# Nanobody replacements against the Spo0A C-terminal domain-containing protein

The target is the sporulation initiation factor Spo0A C-terminal domain-containing protein.

Target sequence: MKNKAINALIEMGMPANVKGFHYIAEAMALLEEDPSWKPGKTGEVYRRLSEMSGDTPSRVERAIRHAFTIVLTEGYLDAVEKYLTLQNTTNGNLLATLYLRLSQEKGKEK

Starting nanobody, numbered sequentially rather than by an antibody scheme: EVQLVESGGGLVQAGGSLRLSCAASGFTVSSYRMGWYRQAPGKQRVVVASILLSGTTVYPDSVKGRFTISRDNAKNTVYLQMNSLKPEDTAVYYCAKQGGRSGRGPDHWGQGTQVTVSS

The structures and binding effects described here may be plausible, but all are computed, not measured.

## 1. R104Y

Does the R104Y mutant gain or lose affinity for the target?

It gains predicted affinity and becomes the parent, the design on which further replacements are made. In the binder's CDR3 loop, Arg104 hydrogen-bonds to the backbone of target Gly13 and rests against Gly13 and Tyr76. Tyrosine keeps these contacts and adds target Glu74 and Gly75. A flat ring probably covers this glycine-containing surface better than a flexible, charged chain.

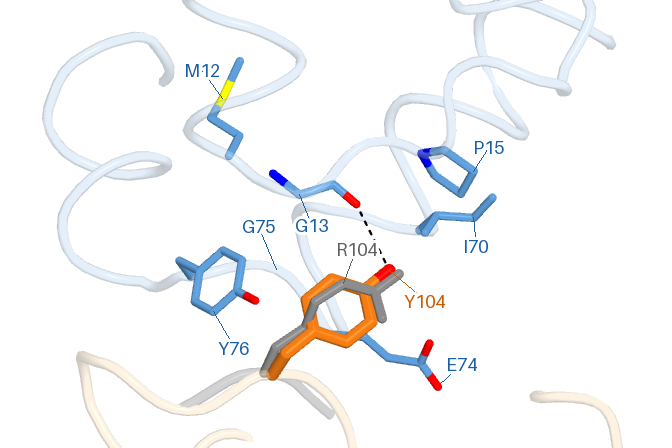
R104Y beside target Gly13, Glu74, Gly75 and Tyr76, with the old side chain gray, the new one orange and target residues blue. Dashes in these pictures mark polar contacts in a single prediction; the description keeps to bonds found in a majority of the models.

## 2. V58Y+Q98W

Is it true that V58Y+Q98W would leave binding unaffected?

No, predicted binding drops sharply, and the parent stays. Val58 in CDR2 lies against target Thr69, while Gln98 in CDR3 hydrogen-bonds to the backbone of target Thr73. The mutant cannot be placed reliably on the target, so its contacts are unknown. The large rings may crowd the interface, but neither can be blamed alone.

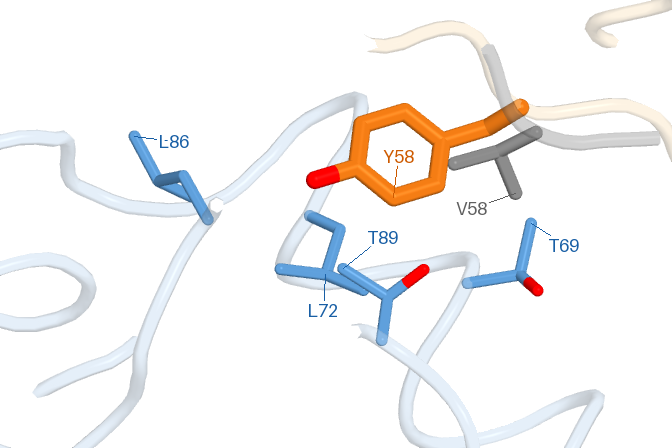
V58Y with target Thr69, Leu72, Leu86 and Thr89.

## 3. Y104N

Is Y104N likely to make the binder stickier toward the target?

No, it is predicted to be less sticky, so Tyr104 stays. Asparagine still touches target Tyr76 but loses Gly13, Glu74 and Gly75, including the hydrogen bond to Gly13. A new contact between binder Gln98 and target Glu74 does not compensate. The short amide seems unable to span the patch that the ring covers.

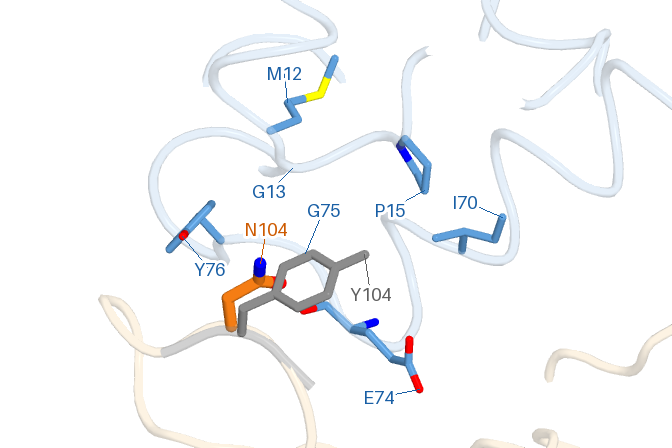
Y104N with target Gly13, Glu74, Gly75 and Tyr76.

## 4. R33W+S50Q

True or false: the R33W+S50Q mutant binds less tightly than the parent?

True, it is predicted to bind far less tightly and is dropped. Arg33 in CDR1 hydrogen-bonds to the backbone of target Val71, Leu72, Thr73 and Gly75, and Ser50 in CDR2 sits against target Thr73. No dependable arrangement emerges for the mutant. Tryptophan lacks arginine's fan of hydrogen-bond donors, and glutamine may be too long for serine's place, so either could be responsible.

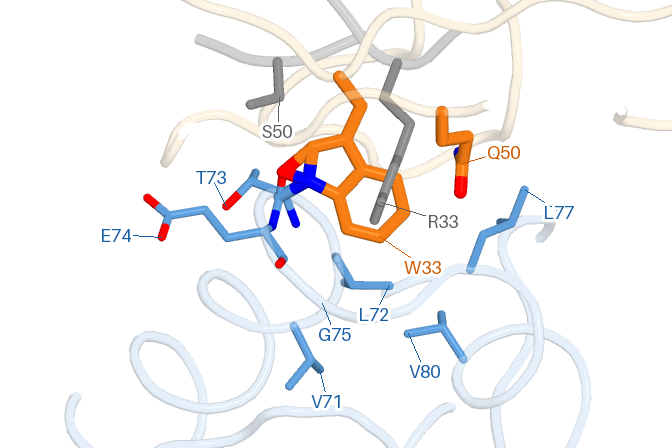
R33W+S50Q with target Val71 through Gly75 and Leu77.

## 5. S50L+G105L

Is the S50L+G105L mutant worse at binding than the parent?

Yes, it is computed to be much worse, and the parent is kept. Binder Ser50 contacts target Thr73, while Gly105 in CDR3 forms a backbone-to-backbone hydrogen bond with target Glu74. The mutant's placement is too uncertain to show what becomes of these contacts. Leucine at either site might prevent the close approach that a small residue allows.

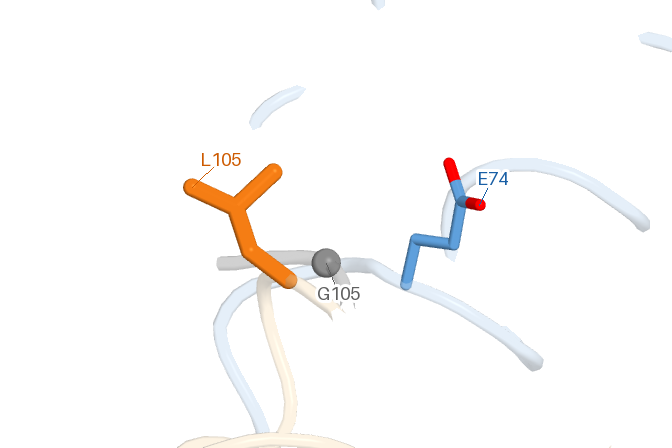
G105L near target Glu74, with the mutant laid onto the parent's pose.

## 6. Q98Y+Y104W

What's the verdict on Q98Y+Y104W?

Unfavorable, with much weaker predicted binding, so neither replacement is kept. Binder Trp104 reproduces the contacts of Tyr104. Binder Tyr98 leans on target Thr73 and Glu74 but gives up glutamine's hydrogen bond to Thr73. Elsewhere, binder Arg33 loses its bond to target Val71, and binder Leu52 leaves target Leu86. Bulk at position 98 may disturb the surrounding fit, which would agree with mutant 2, although neither mutant isolates that effect.

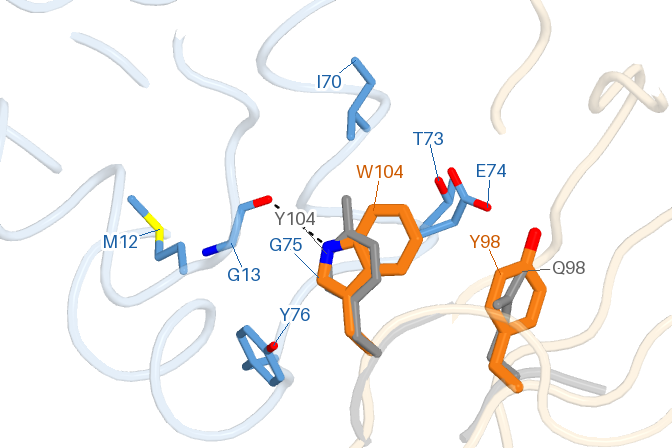
Q98Y+Y104W with target Gly13 and Thr73 through Tyr76.

## 7. S54N+G103S

Does the S54N+G103S mutant gain or lose affinity?

It gains predicted affinity and is the new parent. In CDR2, Asn54 touches target Leu86 and hydrogen-bonds to its backbone, just as serine does. In CDR3, Ser103 only grazes target Glu74, Gly75 and Tyr76, like the glycine it replaces. Binder Tyr104 even loses its hydrogen bond to target Gly13. The contacts do not explain the gain, and neither replacement can be credited alone.

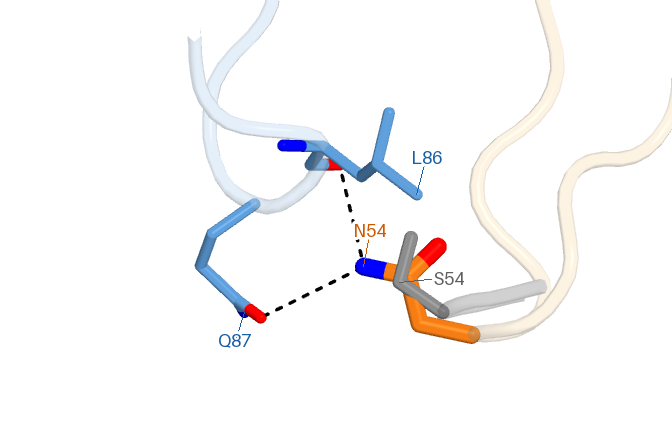
S54N with target Leu86 and Gln87.

## 8. L52R+Y104R

Is it true that L52R+Y104R would leave binding unaffected?

No, modelled binding falls steeply, and the pair is discarded. Leu52 in CDR2 nestles against target Leu72 and Leu86, while binder Tyr104 covers the patch around target Gly75. The mutant has no trustworthy bound structure. Arginine is already the poorer choice at 104 in mutant 1, and placing a charge beside the target's leucines plausibly adds a further cost.

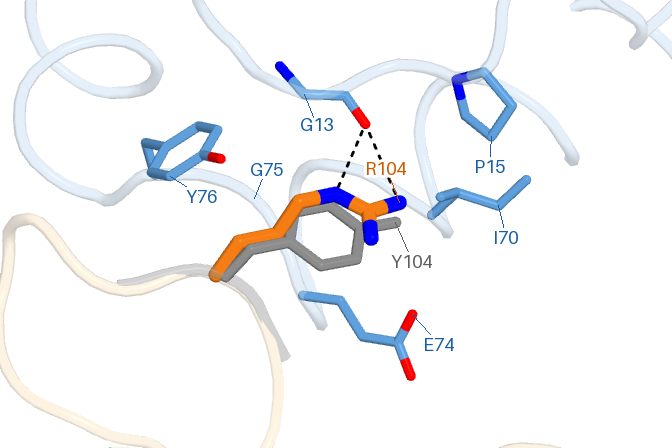
Y104R with target Gly13, Glu74, Gly75 and Tyr76.

## 9. S31N

Is S31N likely to make the binder stickier?

No, predicted binding is about the same, and the parent keeps Ser31. Neither serine nor asparagine at this CDR1 position makes lasting contact with the target, which probably explains why the swap matters so little. Nearby, binder Arg33 picks up a contact with target Glu74, without evident benefit.

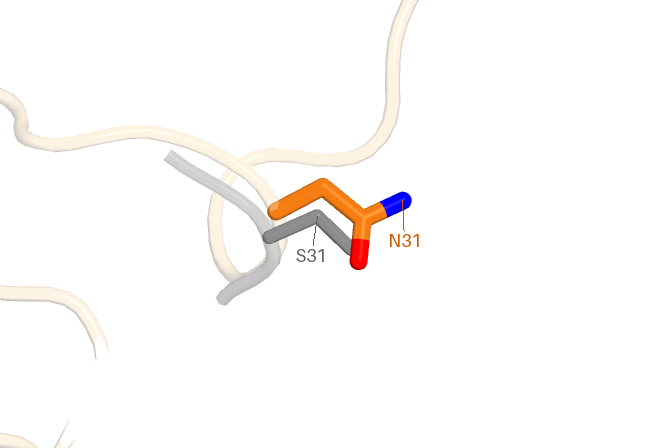
S31N, with no target residue close enough to be drawn.

## 10. L53T

True or false: the L53T mutant binds less tightly than the parent?

False; it is predicted to bind more tightly and is carried forward. Leu53 in CDR2 rests against target Leu77, whereas threonine only brushes target Leu77 and Leu86. Since direct contact shrinks, the contacts alone do not explain the gain. A smaller, more polar side chain may simply be easier to accommodate here.

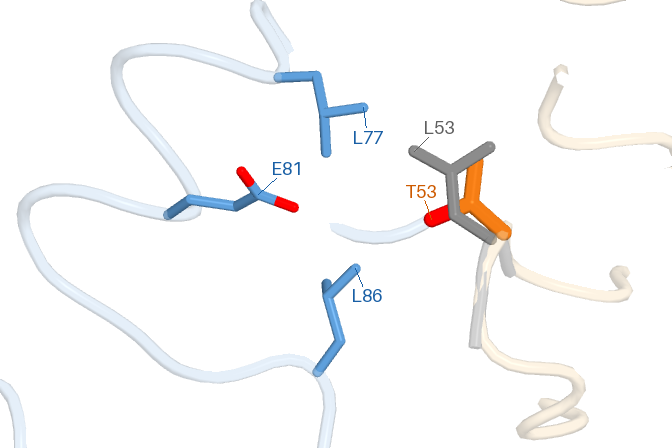
L53T with target Leu77, Glu81 and Leu86.

## 11. Y104R

Is the Y104R mutant worse at binding than the parent?

Yes, it is predicted to be worse, so tyrosine remains. Arginine restores the hydrogen bond to the backbone of target Gly13 and still touches Gly13, Gly75 and Tyr76, but it loses Glu74. Together with mutants 1 and 3, this suggests that the ring's broad coverage is worth more than that hydrogen bond.

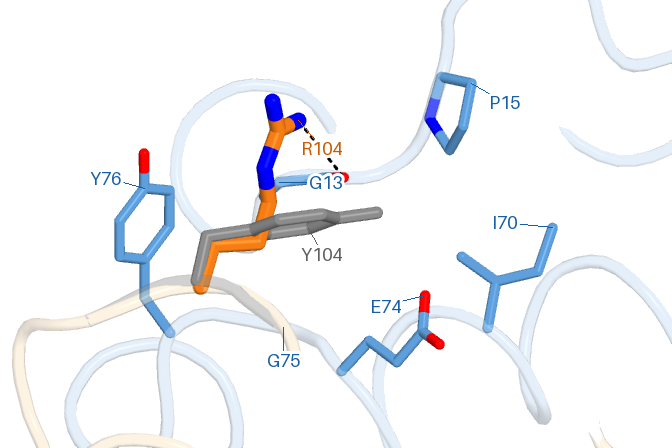
Y104R among target Gly13, Pro15, Ile70 and Glu74 through Tyr76.

## 12. P106R

What's the verdict on P106R?

Unfavorable, with weaker computed binding, and the parent stands. Pro106 in CDR3 lies against target Glu74, and arginine keeps that contact while adding a salt bridge. Meanwhile, binder Val58 gains contact with target Thr73, and binder Asp61 loses contact with target Arg62. These changes do not clearly explain the decline. Proline's rigidity may help shape the loop in a way that a new charge pair cannot make up for.

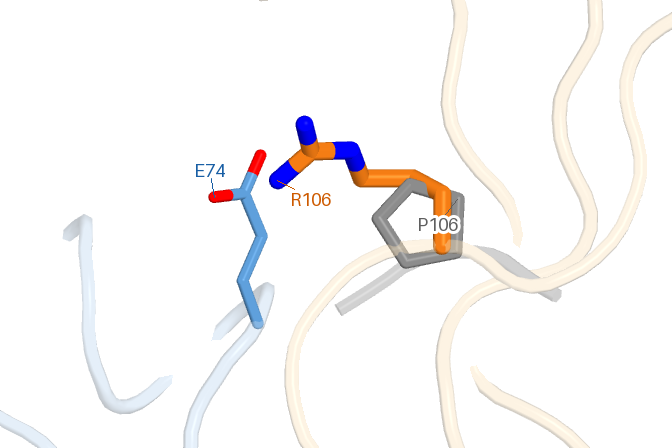
P106R with target Glu74.

## 13. R33N+L52Y

Does the R33N+L52Y mutant gain or lose affinity?

It loses a great deal of predicted affinity and is set aside. Binder Asn33 hardly reaches target Leu77 and makes none of arginine's hydrogen bonds to the backbone of target Val71, Leu72 and Gly75. Binder Tyr52 keeps leucine's contacts, adding target Leu77 and a bond to the backbone of target Leu72.

The surroundings shift too. Binder Asn54 and Thr56 lose their bonds to target Leu86, binder Val58 trades target Thr69 for Leu72 and Thr73, and binder Val47 meets target Thr73. Losing the arginine network is a likely cause of the drop, though the tyrosine may contribute.

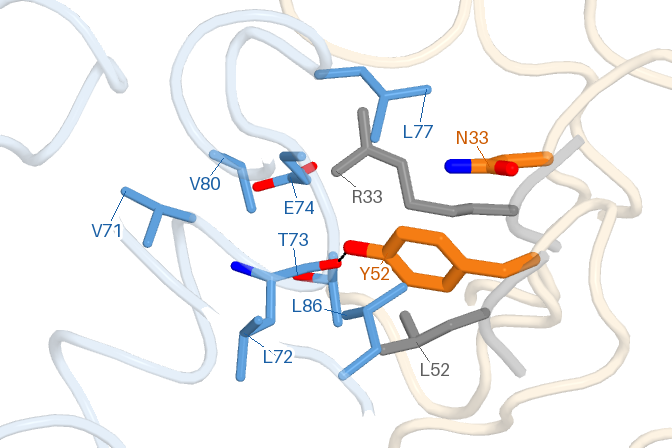
R33N+L52Y with target Val71 through Glu74, Leu77 and Leu86.

## 14. T53S+Q98G

Is it true that T53S+Q98G would leave binding unaffected?

No, predicted binding rises, and this mutant becomes the parent. Binder Thr53 only skims target Leu77 and Leu86, and binder Gln98 by now rests against target Glu74. Neither Ser53 nor Gly98 keeps a steady hold on the target.

The new contacts appear elsewhere. Binder Arg33 adds a hydrogen bond to the backbone of target Glu74, while binder Val47 and Val58 meet target Thr73 and Leu72, respectively. In exchange, binder Asn54 loses its bond to target Leu86, and binder Asp61 and Pro106 part from target Arg62 and Glu74, respectively. Less bulk may let the center of the interface settle more closely, but the share of each replacement is unknown.

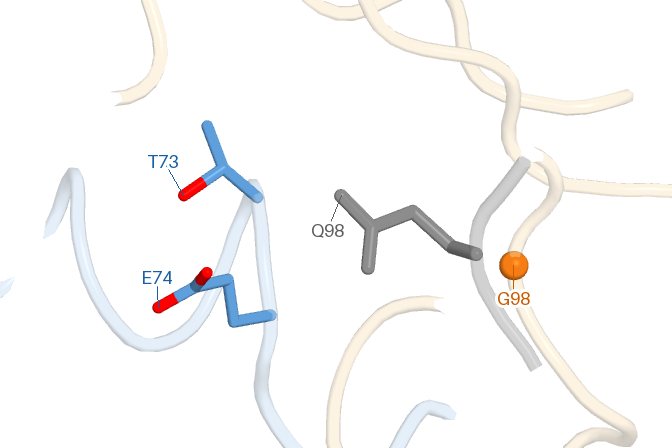
Q98G with target Thr73 and Glu74.

## 15. L52F+V58I

Is L52F+V58I likely to make the binder stickier?

No, it is expected to be less sticky, and the parent is retained. Both larger CDR2 side chains touch more of the target. Binder Phe52 adds target Leu72 and Leu77 to Leu86, and binder Ile58 adds target Thr89 to Leu72 and Thr73. However, binder Arg33 loses its bond to the backbone of target Glu74. Extra hydrophobic contact may come at the expense of the neighboring polar fit.

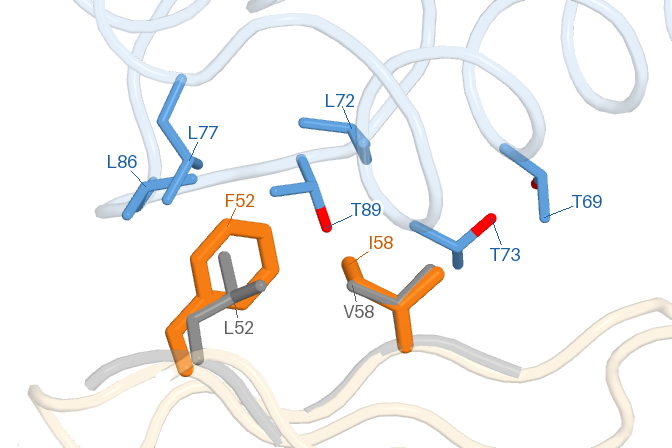
L52F+V58I with target Leu72, Thr73, Leu77, Leu86 and Thr89.

## 16. R33L+Y59W

True or false: the R33L+Y59W mutant binds less tightly than the parent?

True, its predicted binding is far weaker, and the parent stays. Binder Arg33 hydrogen-bonds along the target backbone from Val71 through Gly75, which leucine's side chain cannot do. Tyr59 in CDR2 has only a glancing contact with target Thr69. The mutant cannot be positioned with confidence. Removing arginine is the more likely cause, although an effect of tryptophan cannot be excluded.

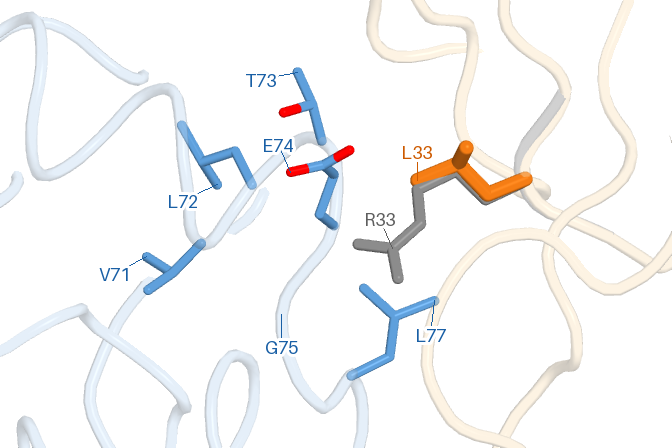
R33L near target Val71 through Gly75 and Leu77, with the mutant laid onto the parent's pose.

## Which design comes out best?

Mutant 14 does, carrying L53S+S54N+Q98G+G103S+R104Y relative to the start. It is predicted to bind far better than the starting nanobody, and its interface is modelled with confidence.

Final sequence: EVQLVESGGGLVQAGGSLRLSCAASGFTVSSYRMGWYRQAPGKQRVVVASILSNGTTVYPDSVKGRFTISRDNAKNTVYLQMNSLKPEDTAVYYCAKGGGRSSYGPDHWGQGTQVTVSS

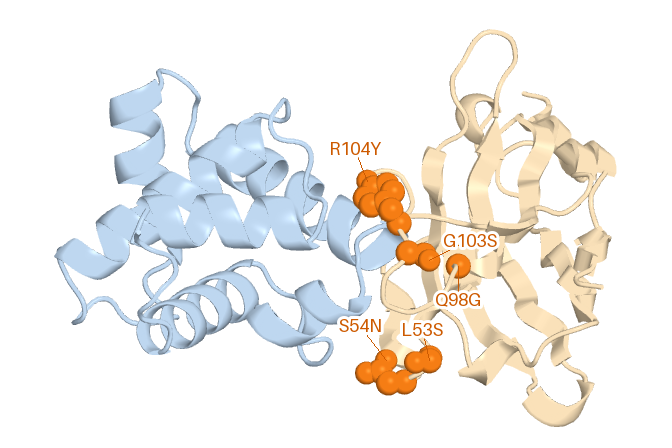
The whole final complex, with the target pale blue, the binder pale orange and the side chains that differ from the start as orange spheres.

## What does this target want from a binder?

The predictions favor a binder that hydrogen-bonds to the target's backbone from Val71 to Asp78. Binder Arg33 is central, and every mutant that replaces it fares far worse, though always alongside another replacement. Binder Tyr37 and Gly105 bond to target Glu74. Binder Arg101 pairs with the backbone of target Leu77 and Asp78 and forms salt bridges with target Asp78 and Glu81. Further out, binder Thr56 bonds to target Leu86, and binder Asp61 pairs with target Arg65. Positions 37, 56, 61 and 101 are never varied, so their roles rest on the modelled contacts alone.

At binder position 104, the predictions favor tyrosine over arginine or asparagine for covering target Gly13 and Glu74 through Tyr76. They also favor modest side chains against target Leu72, Thr73 and Leu86, namely binder Val47, Ser50, Leu52 and Val58, with a small polar residue at 53 and glycine at 98. Binder Asn54 and Ser103 help as a pair, for unclear reasons.

The predictions disfavor arginine in place of binder Pro106 and, on the evidence of paired replacements only, rings at 98 and extra bulk at 50, 52, 58 or 105. Added contacts do not reliably improve predicted binding here, and the favored designs keep Arg33 bonded to the target's backbone.